Q: The target is the anti-sigma factor antagonist from Paracoccaceae bacterium.

Target sequence: MDINATKEGNILISKPLGRLDGTNSRDFEENLKSQLNDDIQNLIIDLEDLVYISSAGLRAILLLAKTLNSKGQKLVLCSLSDQIMEVFEISGFNKVISIHSDRASAISSMG

Starting binder: DEEEEEEGEEDEEFARIIKEIIRKRIRRLRARRRRPKDREFRRILEAAIELYEDVLRGGESEIWAILLRAFREAA

Computed backbone of the complex, before any changes:
Amino acid sequence: MDINATKEGNILISKPLGRLDGTNSRDFEENLKSQLNDDIQNLIIDLEDLVYISSAGLRAILLLAKTLNSKGQKLVLCSLSDQIMEVFEISGFNKVISIHSDRASAISSMG
Amino acid sequence: DEEEEEEGEEDEEFARIIKEIIRKRIRRLRARRRRPKDREFRRILEAAIELYEDVLRGGESEIWAILLRAFREAA
């Protein structure tokens, strides 16, 4: 899996491509945590190009949310496909992590 | 069982409520899984079910903490 992350001000933006599953979710979580510091305190995960997420992938996102929350930092998701969004709504994950329709809205929420 | 700390009693009662909420979410996910839009949608539903089942078995204590906080505020 391609784990790309870019920085915009104090925001780290990650856009995983393809699949987030047991083969890559630990590296995804650790890589993003390593890029957060006093200057880069907020995380957006842009799911526009994600076609599948496993239980390990869901775990990684939720653990990142816990880590940032414990430090007073914010994690939001954006651009969820209709399929992933429906699963989040049924499961209630949208009550745990804020979800925005697009990257611009996610950035504005951190302002 | 070790002697229970007094501070845990309110959390234990709320934990029972949250576990019931999780069981209800699993039932909803399973119901939706019976009529999936396609194979990938079914697999994503199964992923969410698996995560919640692991939480109920006690295998995801860190996930449990964030769920407890989120659902306590929603309640």

A: All structures and binding effects here are computed predictions, not measurements.

Q: The first step makes R25K and A70S in the binder. What changes?

A: Arg25 hydrogen-bonds to the target's Ile90 backbone, touches Ser91 and lies near the like-charged Lys95; Ala70 touches target Val96. The pair is computed to be about neutral and is not kept. Lys25 retains only the Ser91 contact, while Ser70 adds a hydrogen bond to the target's Lys95 backbone, so gains may offset losses.

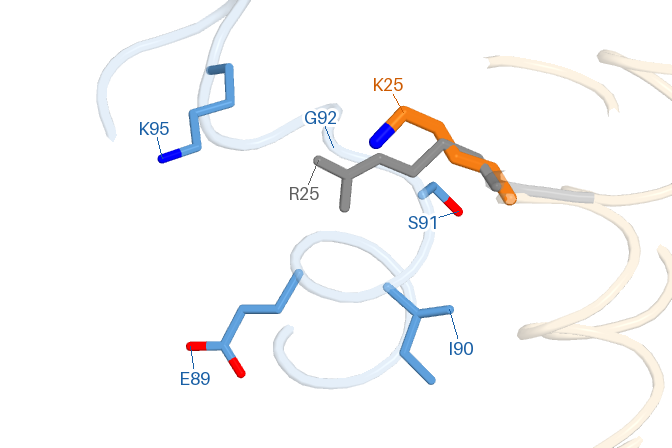
R25K near target Ile90, Ser91 and Lys95, with the old side chain gray, the new one orange and target residues blue. Only one of the repeated predictions is pictured each time, with dashes for its possible hydrogen bonds; a bond that most other predictions lack is treated as absent in the text.

Q: What about R25D with L51Y?

A: This changes the same arginine and Leu51, which rests against target Phe93 from helix 2. The result is computed to be strongly unfavorable. No reliable binding pose emerges, so crowding by the larger tyrosine is only a guess.

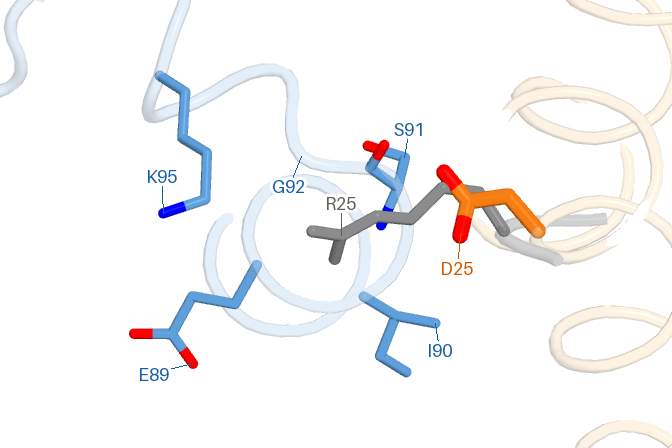
R25D overlaid on the earlier pose, near target Ile90, Ser91 and Lys95.

Q: And F41L with A47F, both on helix 2?

A: Phe41 lies against target Gln83, Glu86 and Val87, and Ala47 against target Ser54 and Ser55. These substitutions are computed to be highly unfavorable. The binder cannot be placed confidently; perhaps a ring does not fit beside the serines.

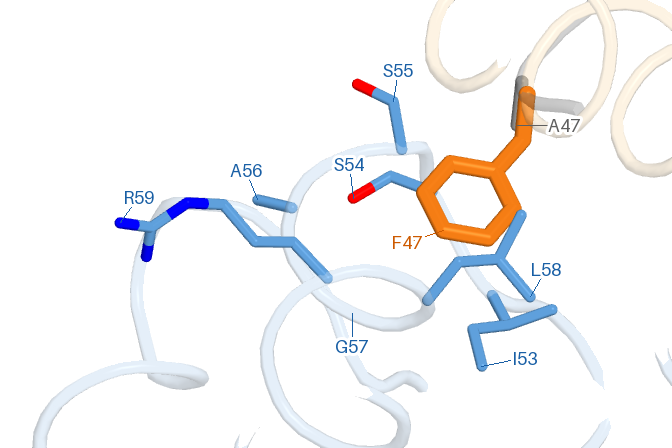
A47F overlaid on the earlier pose, beside target Ser54 and Ser55.

Q: How do L29F and R43I fare?

A: Leu29, on helix 1, touches target Ile90 and Ser91; Arg43 meets target Tyr52, near Arg19. Together the substitutions are computed to be strongly unfavorable. Phe29 reaches target Val87 instead, Ile43 touches target Tyr52 and Ile53, and binder Lys37 loses its salt bridge to target Glu86. The larger ring may displace helix 1.

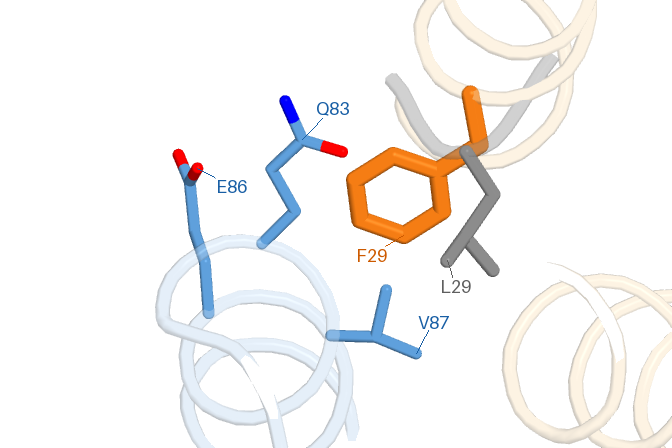
L29F near target Glu86 and Val87, with the old binder overlaid on the new pose.

Q: What happens with R32L and E50K?

A: Arg32 forms a salt bridge with target Glu86 and touches Ile90, while Glu50 hydrogen-bonds to target Ser55. The step is computed to be unfavorable by a wide margin. Both replacements keep their packing but lose those polar bonds, and nearby target Arg59 may repel the lysine.

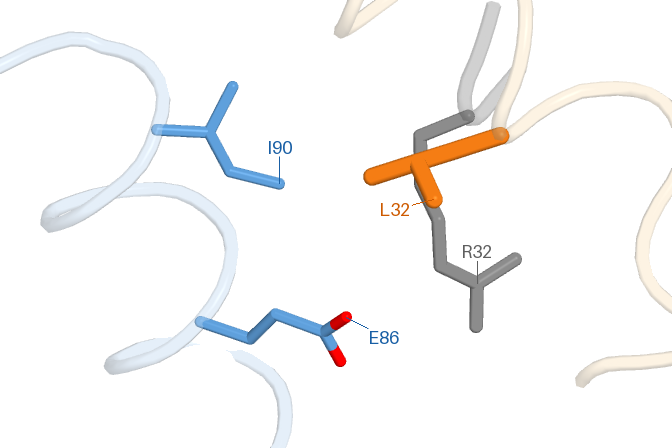
R32L beside target Glu86 and Ile90.

Q: And A48L with E62L?

A: Ala48 touches target Phe93; Glu62, on helix 3, touches target Leu63 and Lys66. The change is computed to be very unfavorable. Leu48 reaches the target's Leu58, Val87, Phe88, Ser91 and Phe93, while binder Leu62 keeps only target Leu63. Binder Lys37 and Glu40 lose their salt bridges to target Glu86 and Arg19, suggesting that the added bulk shifts the binder.

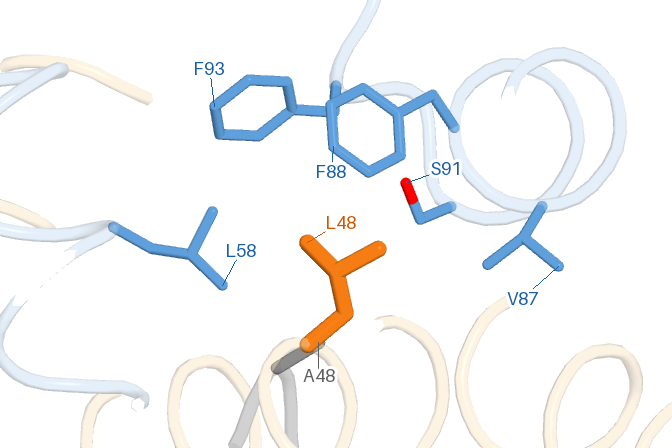
A48L among target Leu58, Val87, Phe88, Ser91 and Phe93.

Q: What do I66L and R69D do?

A: On helix 3, Ile66 contacts target Ala65, Lys66 and Val96, and Arg69 grazes target Asn69. The pair is computed to be favorable and is carried forward in the best design so far. Leu66 trades target Ala65 for Leu62, while Asp69 makes no lasting contact. Leucine may fit better, or aspartate may suit the positive charge around target Lys66; neither can take sole credit.

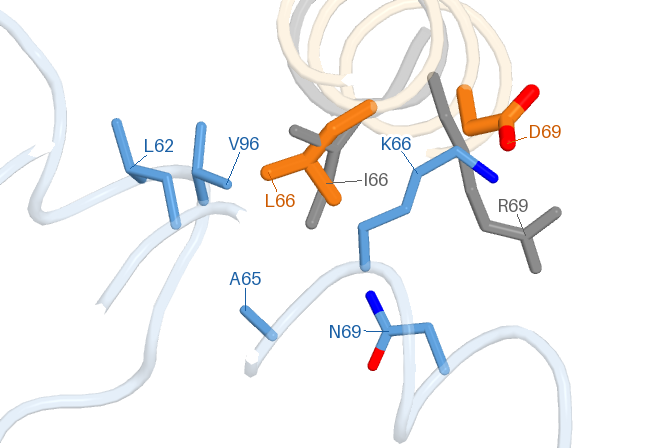
I66L and R69D near target Leu62, Ala65, Lys66, Asn69 and Val96.

Q: From that design, what about L29T and E40M?

A: Leu29 rests on target Ile90, and Glu40 only brushes target Tyr52. The change is computed to be strongly unfavorable. Thr29 loses steady contact, Met40 meets target Val51 and Tyr52, and the binder's Arg25 and Arg32 lose their polar bonds. Helix 1 may need the leucine to stay seated.

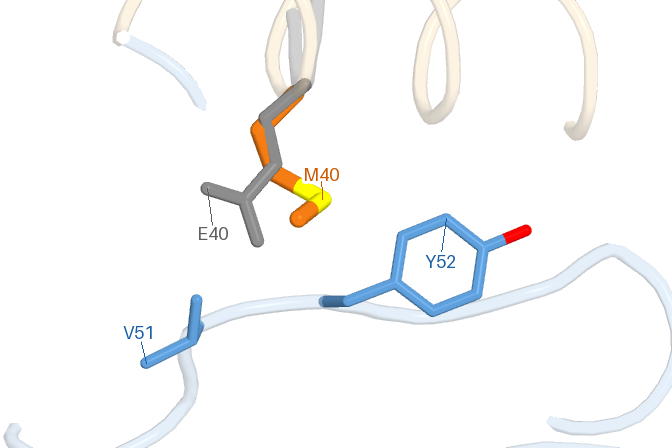
E40M beside target Val51 and Tyr52.

Q: And R32Y with L51E?

A: Arg32 pairs with target Glu86, and Leu51 now touches target Leu58, Arg59 and Phe93. Replacing both is computed to be highly unfavorable. The pose becomes uncertain, plausibly because a salt bridge goes and a charge enters a largely nonpolar site.

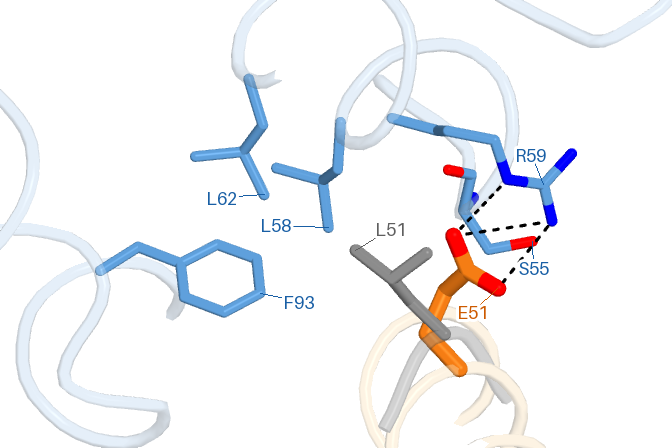
L51E among target Leu58, Arg59, Leu62 and Phe93.

Q: What comes of K37F and L45F?

A: Lys37, in a loop, has no stable partner in this design; Leu45 touches target Val87. The outcome is computed to be very unfavorable. Phe37 also finds no partner. Phe45 keeps Val87, but binder Phe41 loses target Glu86 and Val87, so neighboring rings may compete for space.

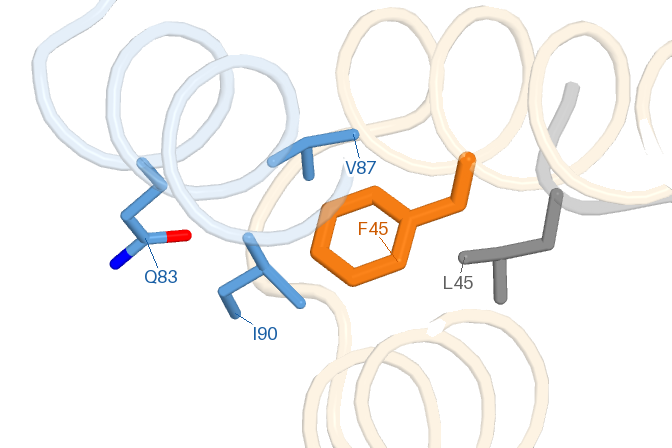
L45F near target Gln83, Val87 and Ile90.

Q: How about E40W and E50L?

A: Glu40 skims target Tyr52, and Glu50 hydrogen-bonds to target Ser55. This step is computed to be sharply unfavorable. Trp40 reaches target Leu50 and Ile84, the new leucine hardly meets Ser55, and hydrogen bonds to target Ser91 and Gln83 vanish too. The binder may be shifting to accommodate tryptophan.

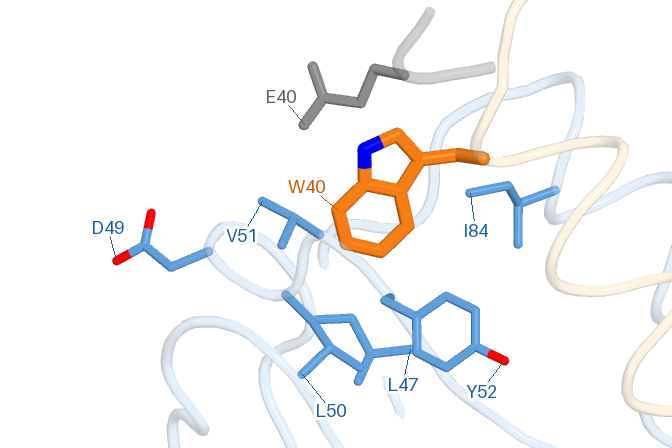
E40W near target Leu50, Tyr52 and Ile84, with the old binder overlaid on the new pose.

Q: What of R25N with L51F?

A: Here Arg25 hydrogen-bonds to the target's Ser91 backbone, and Leu51 contacts target Leu58, Arg59 and Phe93. The combination is computed to be unfavorable. Asn25 preserves the bond, and Phe51 adds target Ser55 and Leu62. However, binder Ala47 loses Ser55 and binder Ile63 loses Arg59, as though the ring props its neighbors away.

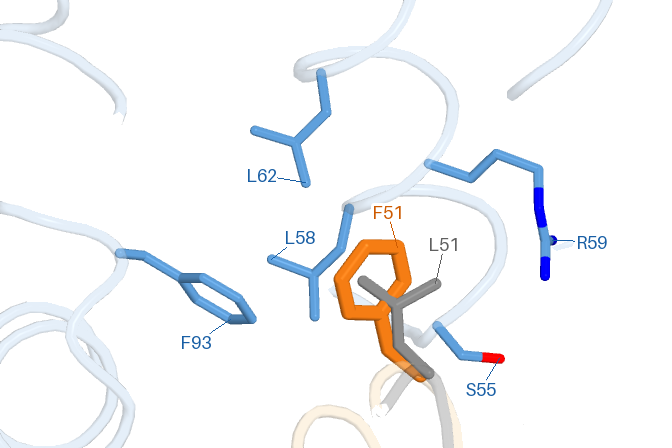
L51F among target Ser55, Leu58, Arg59, Leu62 and Phe93.

Q: And F41Y with I63L?

A: Phe41 sits against target Gln83, Glu86 and Val87; Ile63, on helix 3, against target Arg59, Leu62 and Leu63. Compared with the best design so far, this step is computed to be unfavorable. Tyr41 gains a hydrogen bond to Glu86, but the new leucine loses Arg59. That loss, or the cost of stripping water from the hydroxyl, may outweigh the bond.

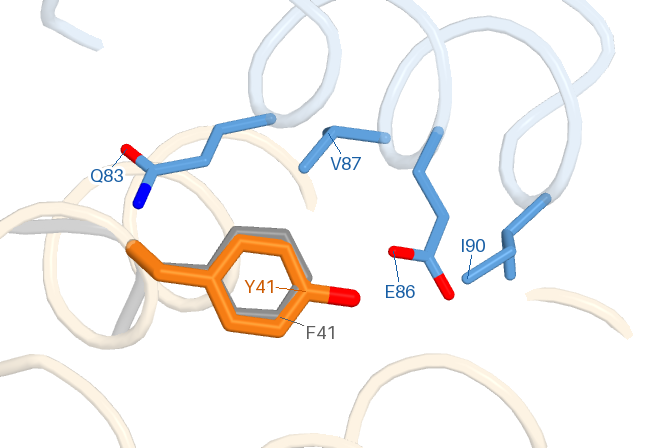
F41Y beside target Gln83, Glu86 and Val87.

Q: What do A47K and D54Y do?

A: On helix 2, Ala47 sits against target Ser54 and Ser55, and Asp54 forms a salt bridge with target Arg59. The pair is computed to be highly unfavorable. No pose is trustworthy; lysine probably lacks room, and tyrosine cannot replace the charge pair.

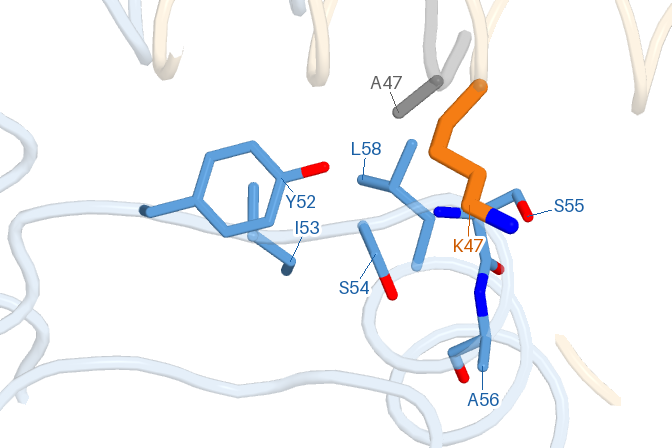
A47K overlaid on the earlier pose, beside target Ser54 and Ser55.

Q: What if F41Y comes with E62R?

A: Phe41 contacts target Gln83, Glu86 and Val87, and Glu62 touches target Leu63. This pairing is computed to be strongly unfavorable, with no dependable pose. Since the earlier step containing Tyr41 suffers less, suspicion falls on binder Arg62, which target Arg59 and Lys66 might repel.

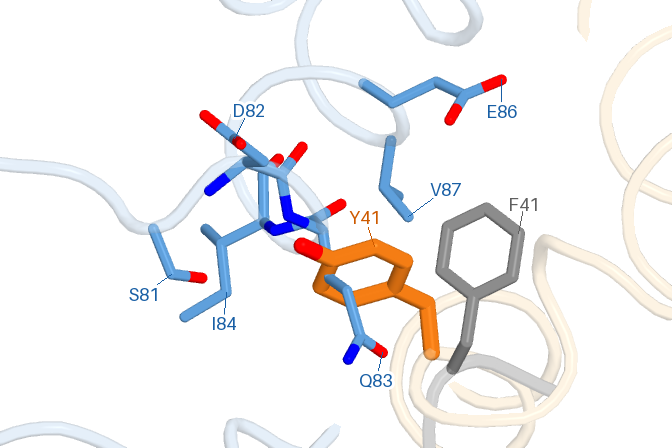
F41Y overlaid on the earlier pose, near target Gln83, Glu86 and Val87.

Q: What about R25Y and L51V?

A: Arg25 bonds to the target's Ser91 backbone, and Leu51 touches target Leu58, Arg59 and Phe93. These substitutions are computed to be favorable, and both join the best design so far. Tyr25 gives up the bond and lies against target Ser91 and Gly92; binder Val51 contacts target Ser55, Leu58 and Arg59. Binder Arg28, Leu66 and Leu67 gain target Ile90, Ala65 and Val96, respectively. The smaller valine may let the helices settle closer, although tyrosine could contribute as much.

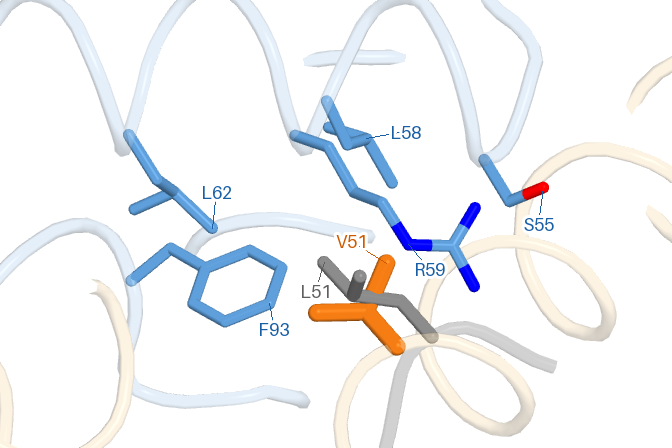
L51V near target Ser55, Leu58, Arg59 and Phe93.

Q: With R25Y and L51V in place, what do E40A and A47G do?

A: Glu40 lightly touches target Arg19, Tyr52 and Gln83, and Ala47 meets target Ser54 and Ser55. The step is computed to be roughly neutral and is not kept. Both new residues make only glancing contacts, and binder Val51 loses target Leu58. The contacts do not explain why this costs so little.

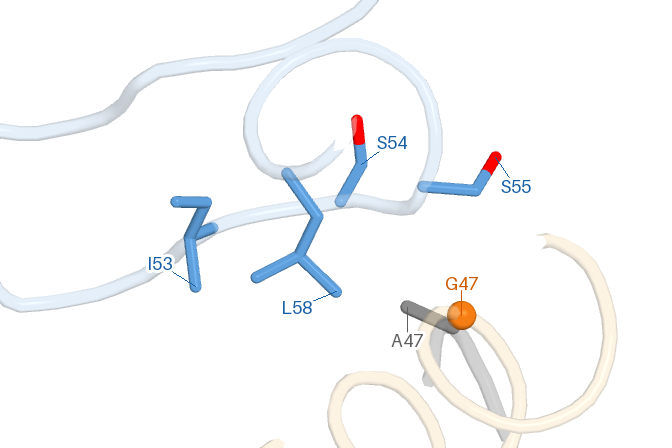
A47G near target Ser54, Ser55 and Leu58.

Q: Which design is best overall?

A: The one carrying R25Y, L51V, I66L and R69D, which is computed to be favorable relative to the start and has a confidently predicted interface.

Final binder: DEEEEEEGEEDEEFARIIKEIIRKYIRRLRARRRRPKDREFRRILEAAIEVYEDVLRGGESEIWALLLDAFREAA

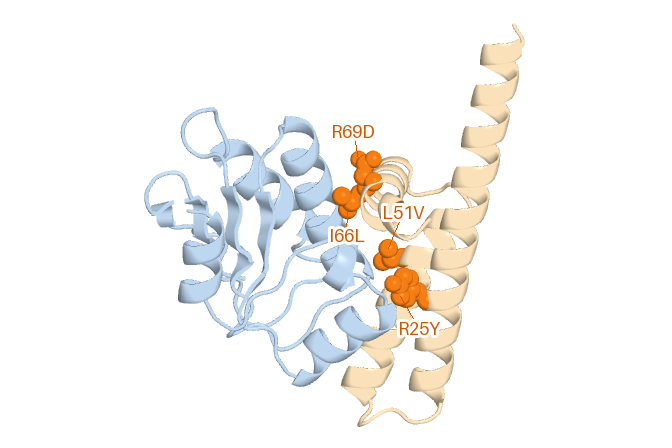
The final complex, with the target pale blue, the binder pale orange and side chains that differ from the start as orange spheres.

Q: What does this target want from a binder?

A: The predictions favor a nonpolar core on the binder's helix 2: Phe41, Ile44 and Leu45 around target Val87, small residues at binder positions 47 and 48, and a compact one such as valine at 51. On either side, binder Tyr25 and Leu29 cover target Ile90 to Gly92, while binder Ile63, Leu66 and Leu67 cover target Leu62 and Val96.

At the rim, they favor Arg32 facing target Glu86, and acidic residues at binder positions 50, 54 and 60 around target Arg59. They argue against removing those charge pairs, adding positive charge near Arg59, or adding bulk at binder positions 45, 47, 48 and 51. Because the substitutions come in pairs, each preference remains an inference.